# Side-chain replacements in a minibinder against a Pseudomonadota protein

The binder covers a mostly helical surface where nonpolar side chains lie among charged ones, bordered by strands and loops. The target is a large polyvalent protein-associated domain-containing protein from Pseudomonadota, possibly a single domain of it.

Target sequence: MKGNELGRYKDIKELRLKAKLYALNFTGQKFSNIETGNEIAVAMSGVKHTIAGAGEDLIKTIPAIPELIKTAKLFEKKTDKHGDVNSLGVEIYQAKLNIAGKEKEIVMTVKHWKDGRRYYDHGYMK

Starting binder, 65 residues: HLSEPEFLAEDARLFQIELLKEIVGTFRDNGEELPKEAELERIAERGDAEAFVRVLSEAFAKFDQ

Backbone model:
């Protein structure tokens, strides 16, 4: 990615809003992870979770979420000991993202439910 | 009790409504009015994400004129 997909902003509050607006183009959709064949849906809760408390560099990666899901590698599966009875656990994916020639590593958590549904939960930079 | 497609469509609709409230509030905090607010409300309520993004972009462009 180029790193300017959200455009100009005056402060971090405006950047967060632009990230949520961009996410409207892909929330409500599913993206297939190439490595595993897992279909991962993106809902507003996952986008909001990533943005909450994030620095500007992470927020600027929001436009890349579909590509990150597609290219990520499944790193770990965790059992949710205190989770909802409908949860199978959390899957940890790792992806590399090139931002204006510089490579960054993004980690994504994906909630896996007993009905087979997978939802993007949270993203962060390693 | 929604199917996955129905759930995702409703989630996207609710996201539009929430974001519109945030945008309107931001404009009002600055003493400003979002162009096409009534039209955007109708679009968000029906869950038309493509129309929402398009019309919102038009509203921002009109505001910046």
């Amino acid at each position: 990615m180029k790193g300017n997909e959200l455009g100009r902003y005056k402060d971090i509050k405006e950047l967060r809003l632009k990230a949520k607006l961009y996410a409207l183009n892909f929330t409500g959709q599913k993206f297939s992870n190439i490595e595993t064949g897992n279909e991962i849906a993106v809902a507003m809760s996952g986008v909001k979770h990533t943005i909450a408390g994030a620095g500007e560099d992470l927020i600027k990666t929001i436009p890349a979420i579909p590509e990150l899901i597609k290219t990520a590698k499944l790193f770990e599966k965790k059992t949710d000991k205190h989770g909802d009875v409908n949860s199978l656990g959390v899957e940890i994916y790792q992806a590399k993202l090139n931002i204006a020639g510089k490579e960054k590593e993004i980690v994504m958590t994906v909630k896996h439910w007993k009905d087979g549904r997978r939802y993007y939960d949270h993203g962060y930079m390693k | 009790h929604l199917s996955e497609p129905e759930f995702l469509a409703e989630d996207a609709r609710l996201f539009q409504i929430e974001l519109l409230k945030e945008i309107v509030g931001t404009f009002r905090d600055n003493g400003e009015e979002l162009p096409k607010e009534a039209e955007l409300e109708r679009i968000a309520e029906r869950g038309d994400a493509e129309a929402f993004v398009r019309v919102l972009s038009e509203a921002f462009a009109k505001f910046d004129q």

All structures and binding changes here come from a computer model's assessment of each variant, not from measurement. Each design is compared with the baseline, the best binder so far, which is initially the starting sequence.

## I23→H

What happens when histidine replaces this isoleucine in the binder's helix 1?

Prediction: Binding is essentially unchanged in the model. Isoleucine touches target L17 and L21, while the more polar histidine keeps only L17. New contacts elsewhere, including a salt bridge from binder D29 to target K13, may compensate. I23 stays.

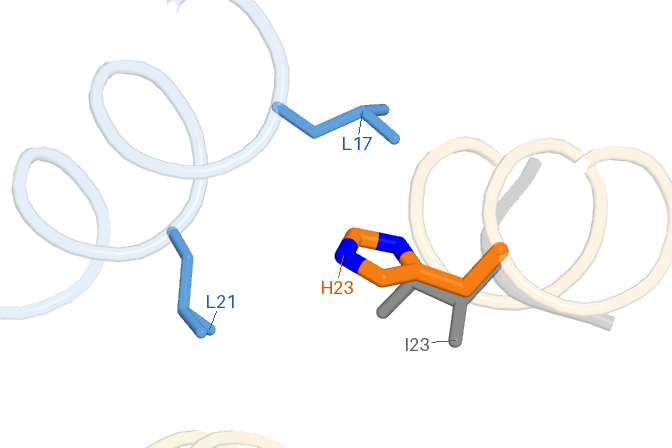
I23→H, with the old side chain gray, the new one orange, and target L17 and L21 blue. Here and below, any dashes link polar atoms that lie close in one sampled model; only those that persist from model to model count as bonds in the text.

## E4→I

How does trading glutamate for isoleucine early in helix 1 affect binding?

Prediction: The design is predicted to bind far more weakly. Glutamate lies against target K30 and R117 and forms a salt bridge with K30. The model cannot place the variant reliably, which suggests that this basic patch needs an acidic partner.

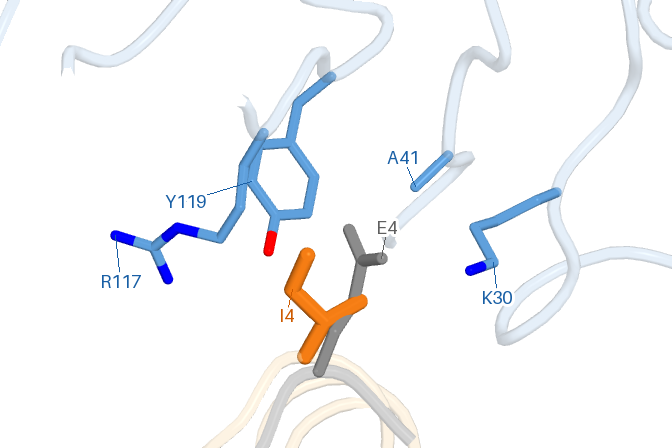
E4→I beside target K30, A41, R117 and Y119.

## E18→Q

What follows when this helix 1 glutamate becomes a neutral amide?

Prediction: Predicted binding stays about level. The salt bridge to target K48 becomes a hydrogen bond, and glutamine also touches target M44. The charge appears dispensable when a polar link remains. The baseline keeps E18.

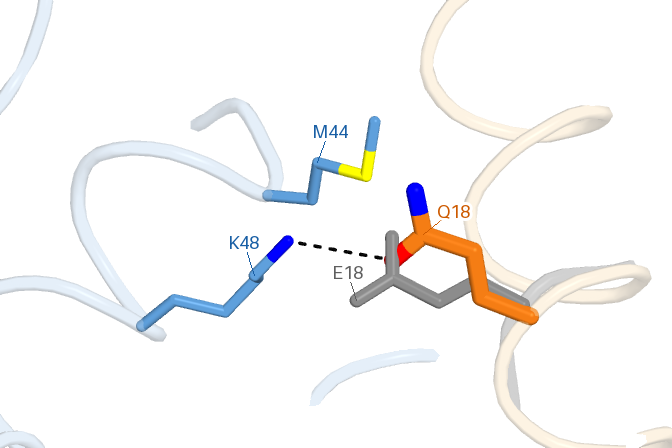
E18→Q with target M44 and K48.

## L19→E

How does the binder fare with glutamate for leucine midway along helix 1?

Prediction: This replacement is predicted to weaken binding greatly. Leucine nestles against target K20, L21 and L24, whereas the variant has no dependable modelled arrangement. Burying a charge beside the target's leucines probably costs more than the nearby lysine can repay.

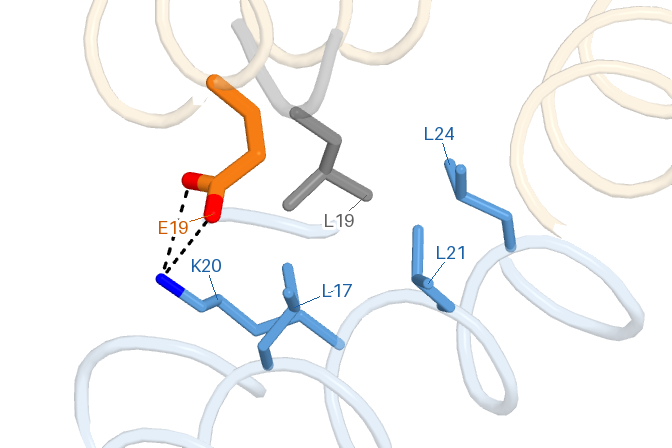
L19→E among target L17, K20, L21 and L24.

## F7→M

What does methionine do in place of this helix 1 phenylalanine?

Prediction: Predicted binding is reduced. The ring rests on target Y119, but methionine only grazes target R117, and binder L2 loses its backbone hydrogen bond to that arginine. Binder L8 picks up contact with the tyrosine, apparently too little to replace the aromatic pairing.

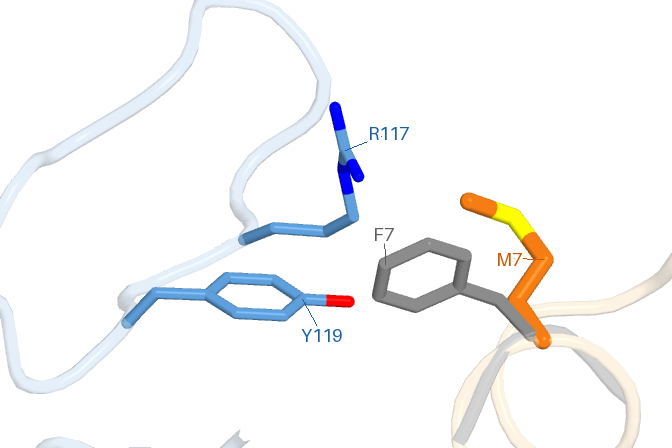
F7→M near target R117 and Y119.

## A12→N

What comes of enlarging this helix 1 alanine to asparagine?

Prediction: Predicted binding is improved. Alanine hardly reaches target T27, while asparagine hydrogen-bonds to it and to the backbone of target L24 and T27. An amide can both donate and accept such bonds, and these seem to outweigh the loss of binder L2's bond to target R117. N12 joins the baseline.

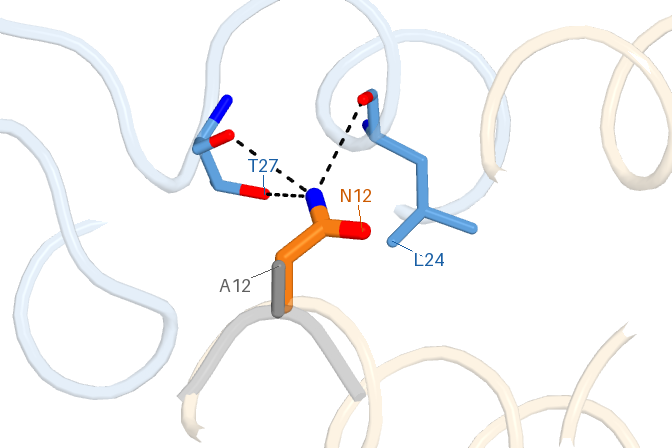
A12→N alongside target L24 and T27.

## F15→A

What if this helix 1 phenylalanine is cut back to alanine?

Prediction: By the model, the design is about as likely to bind. The ring touches target K20, L24, T27, M44 and K48, and alanine retains only M44. Binder L2 regains its bond to target R117 and binder L19 reaches target L17, perhaps offsetting the loss. F15 stays.

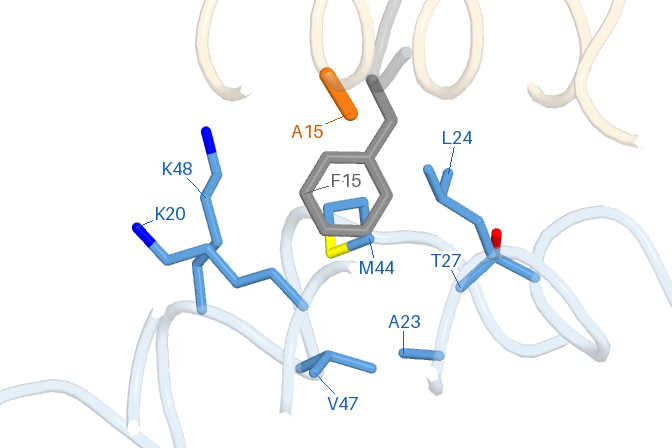
F15→A amid target K20, L24, T27, M44 and K48.

## F15→L

How does leucine perform at the same position?

Prediction: Predicted binding is much weaker. Leucine keeps target L24 and M44 but loses K20, T27 and K48. Since alanine gives up more without penalty, lost contact alone cannot explain this. Leucine's branched shape may sit poorly where a flat ring fits.

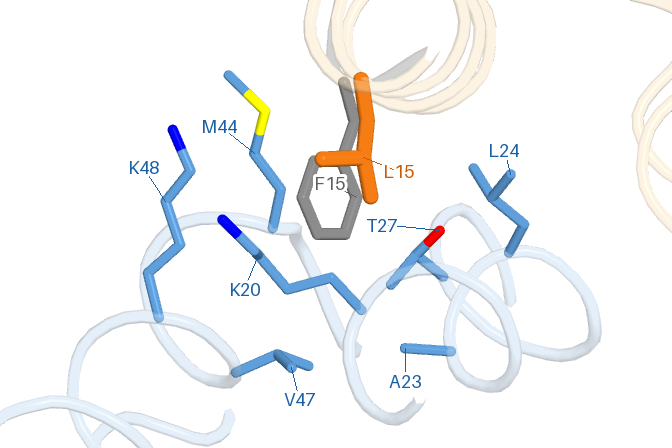
F15→L with target K20, L24, T27, M44 and K48.

## F15→I

And what about isoleucine there?

Prediction: The model makes this design far less likely to bind. Isoleucine touches only target M44, the binder shifts, and binder E4 loses its hold on target K30 and R117. Branching close to the backbone may disturb how the whole helix sits.

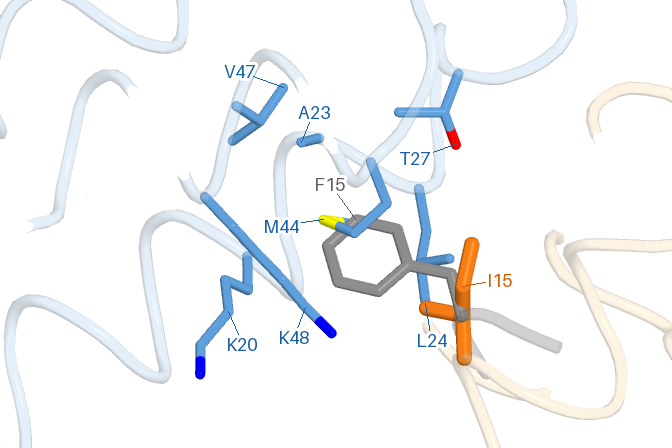
F15→I facing target K20, L24, M44 and K48.

## F63→L

What is the effect of leucine for phenylalanine near the end of helix 3?

Prediction: The design is predicted to bind more tightly. Phenylalanine only brushes target K10 and E14, and leucine makes no lasting target contact. Binder L8 gains contact with target Y119, but the contacts do not clearly explain the improvement. L63 is carried forward with N12.

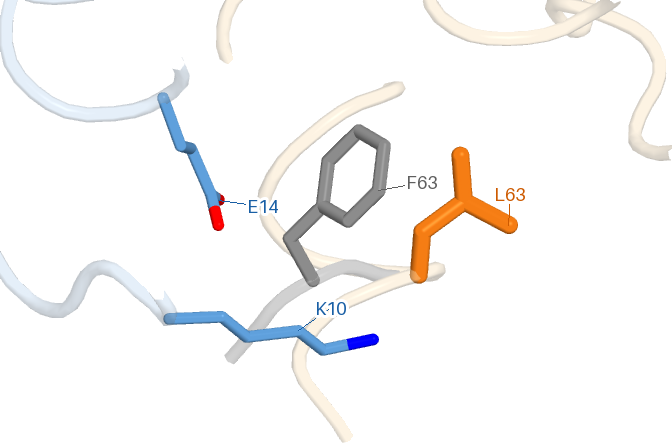
F63→L near target K10 and E14.

## I23→M

How does a flexible methionine compare with this helix 1 isoleucine?

Prediction: Predicted binding hardly moves. Both side chains lie against target L17, so either nonpolar shape seems adequate. The baseline retains I23.

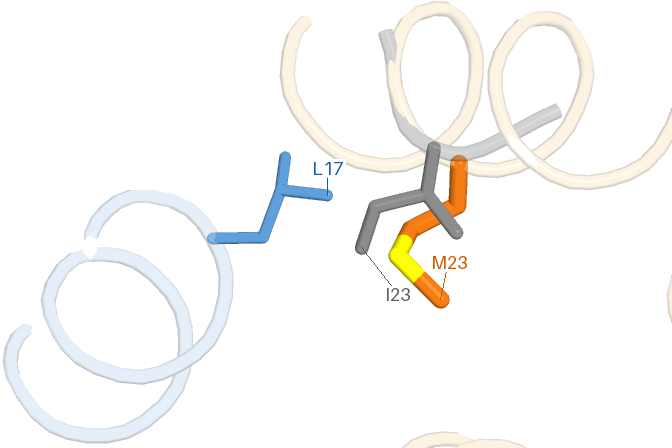
I23→M next to target L17.

## D11→M

What results when the binder's helix 1 aspartate becomes methionine?

Prediction: Modelled binding is about the same. Aspartate touches target A43 and M44 and hydrogen-bonds to the M44 backbone, while methionine finds no stable partner. Binder N12 also loses its bond to target L24. The contacts leave this tolerance unexplained, and aspartate stays.

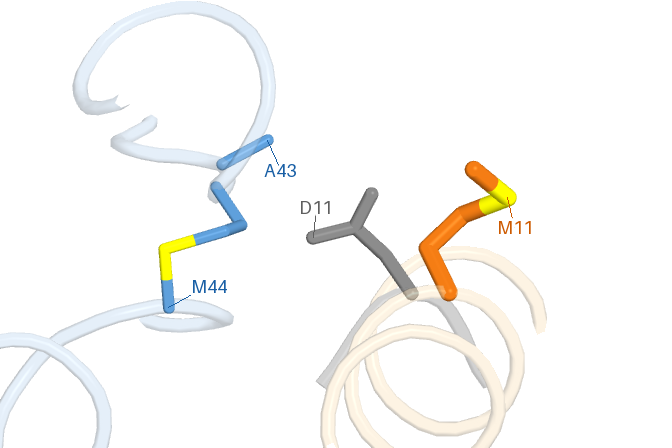
Binder D11→M beside target A43 and M44.

## D64→E

What does lengthening this acidic side chain in helix 3 do?

Prediction: It leaves predicted binding roughly unchanged. Either acid forms a salt bridge with target K18 while sitting near the like charge of target E14, so the balance of attraction and repulsion probably persists. D64 remains.

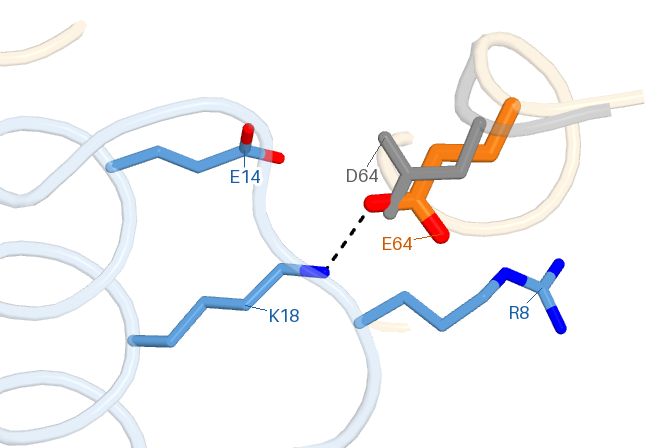
D64→E with target R8, E14 and K18.

## F15→L

How does leucine at this helix 1 position fare now that the baseline carries L63?

Prediction: Predicted binding is again sharply reduced. Phenylalanine here spans target K20, L24, T27, M44, V47 and K48, of which leucine reaches only L24 and M44. The same penalty in both backgrounds points to a local problem of fit.

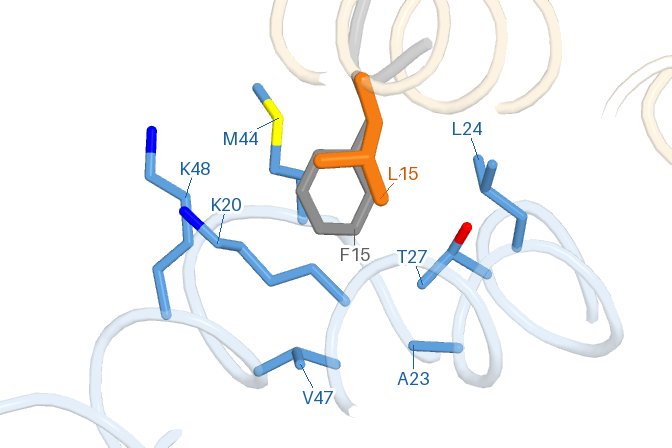
F15→L among target K20, L24, T27, M44, V47 and K48.

## D29→S

What if serine replaces this aspartate late in helix 1?

Prediction: No appreciable change in binding is predicted. Aspartate only skims target K13 in this baseline, and serine has no persistent contact, so there is probably little to lose. D29 is kept.

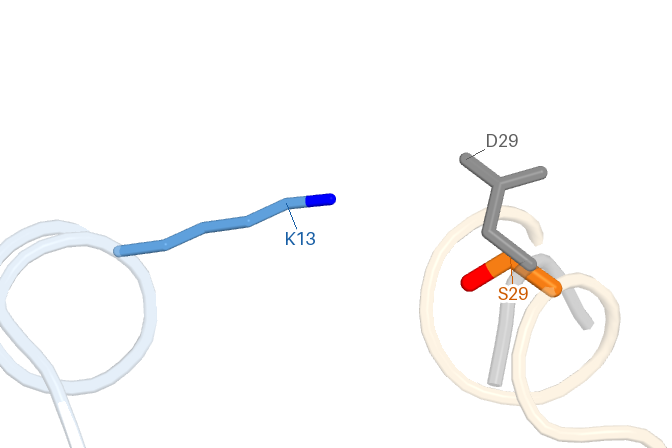
D29→S near target K13.

## F15→M

How does methionine compare with the phenylalanine at this helix 1 site?

Prediction: The design is predicted to bind about equally well. Of the ring's partners, methionine keeps only target M44, and binder D11 loses its bond to that residue's backbone. Like alanine, methionine is unbranched, which may explain why both are tolerated. F15 stays.

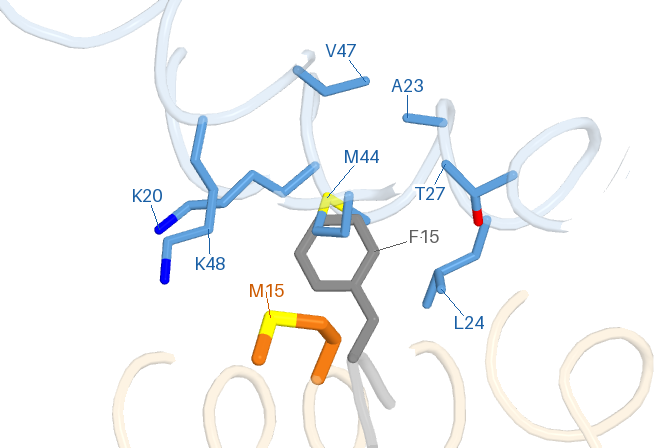
F15→M amid target K20, L24, M44, V47 and K48.

## T26→Y

What happens when this helix 1 threonine becomes tyrosine?

Prediction: The replacement is predicted to strengthen binding. Threonine touches target K13 and L17. Tyrosine keeps both and extends to target D11 and E14, hydrogen-bonding to each. Its ring likely adds contact surface while carrying the hydroxyl out to the acidic residues. Y26 enters the baseline.

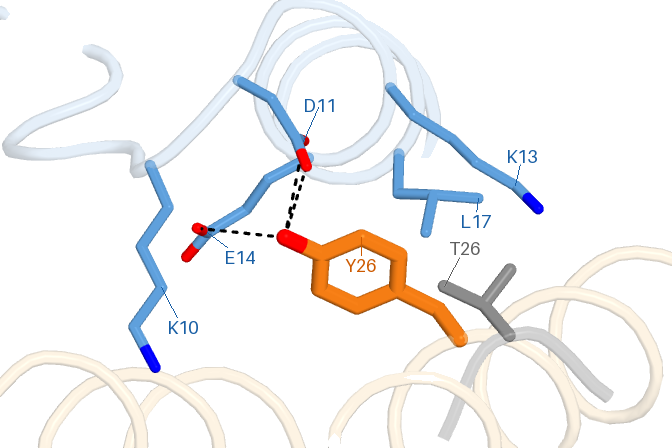
T26→Y with target K10, D11, K13, E14 and L17.

## N12→Y

What does tyrosine do in place of the helix 1 asparagine?

Prediction: Predicted binding is weaker. Tyrosine leans on target L24 and T27 and keeps the bond to the L24 backbone, but loses the hydrogen bonds to T27. Binder L8, D11 and F15 also shed contacts, suggesting that the compact amide fits better. N12 is retained.

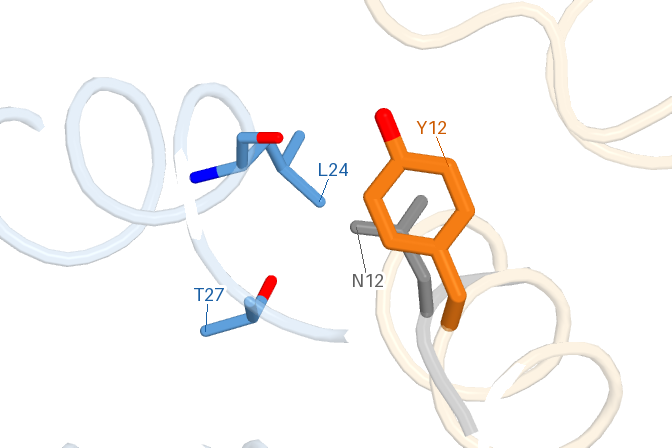
N12→Y beside target L24 and T27.

## Y26→W

How does tryptophan compare with the new helix 1 tyrosine?

Prediction: Computed binding is much the same. Tryptophan keeps the hydrogen bond to target D11 and contact with E14 and L17, trades target K13 for K10, and loses the bond to E14. Either large aromatic with a hydrogen-bond donor seems to serve. Y26 stays.

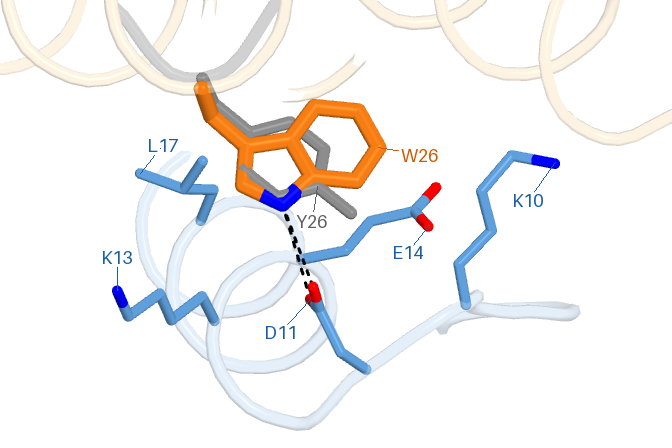
Y26→W with target K10, D11, K13, E14 and L17.

## A12→N + T26→Y + F63→L

The best design overall combines these replacements and is predicted to bind far more tightly than the start, with a confidently modelled interface.

Final sequence: HLSEPEFLAEDNRLFQIELLKEIVGYFRDNGEELPKEAELERIAERGDAEAFVRVLSEAFAKLDQ

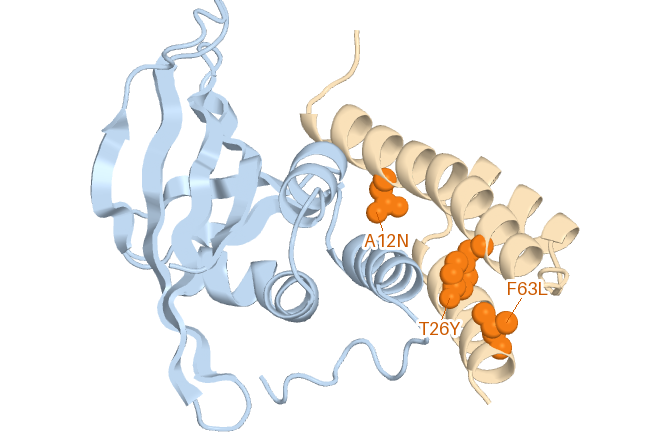
The final complex, with the target pale blue, the binder pale orange, and binder N12, Y26 and L63 as orange spheres.

## What this target wants from a binder

The predictions favor an interface carried mainly by helix 1. They prefer an acid at binder position 4 for target K30 and R117, an aromatic ring at 7 for target Y119, and a compact amide at 12 for target T27 and the nearby backbone. Position 19 suits a nonpolar side chain against target K20 and L21, and position 26 a hydrogen-bonding aromatic that reaches target D11 and E14. At 15, phenylalanine makes the broadest contact, although alanine and methionine do about as well.

In helix 3, binder F52, V53, L56 and F60 cover target L21 in the model, though none is varied here. Leucine is favored over phenylalanine at 63 for unclear reasons. Binder positions 11, 18, 23, 29 and 64 tolerate the replacements tried.

The predictions argue most strongly against isoleucine at 4, glutamate at 19, and leucine or isoleucine at 15, and they also disfavor methionine at 7 and tyrosine at 12.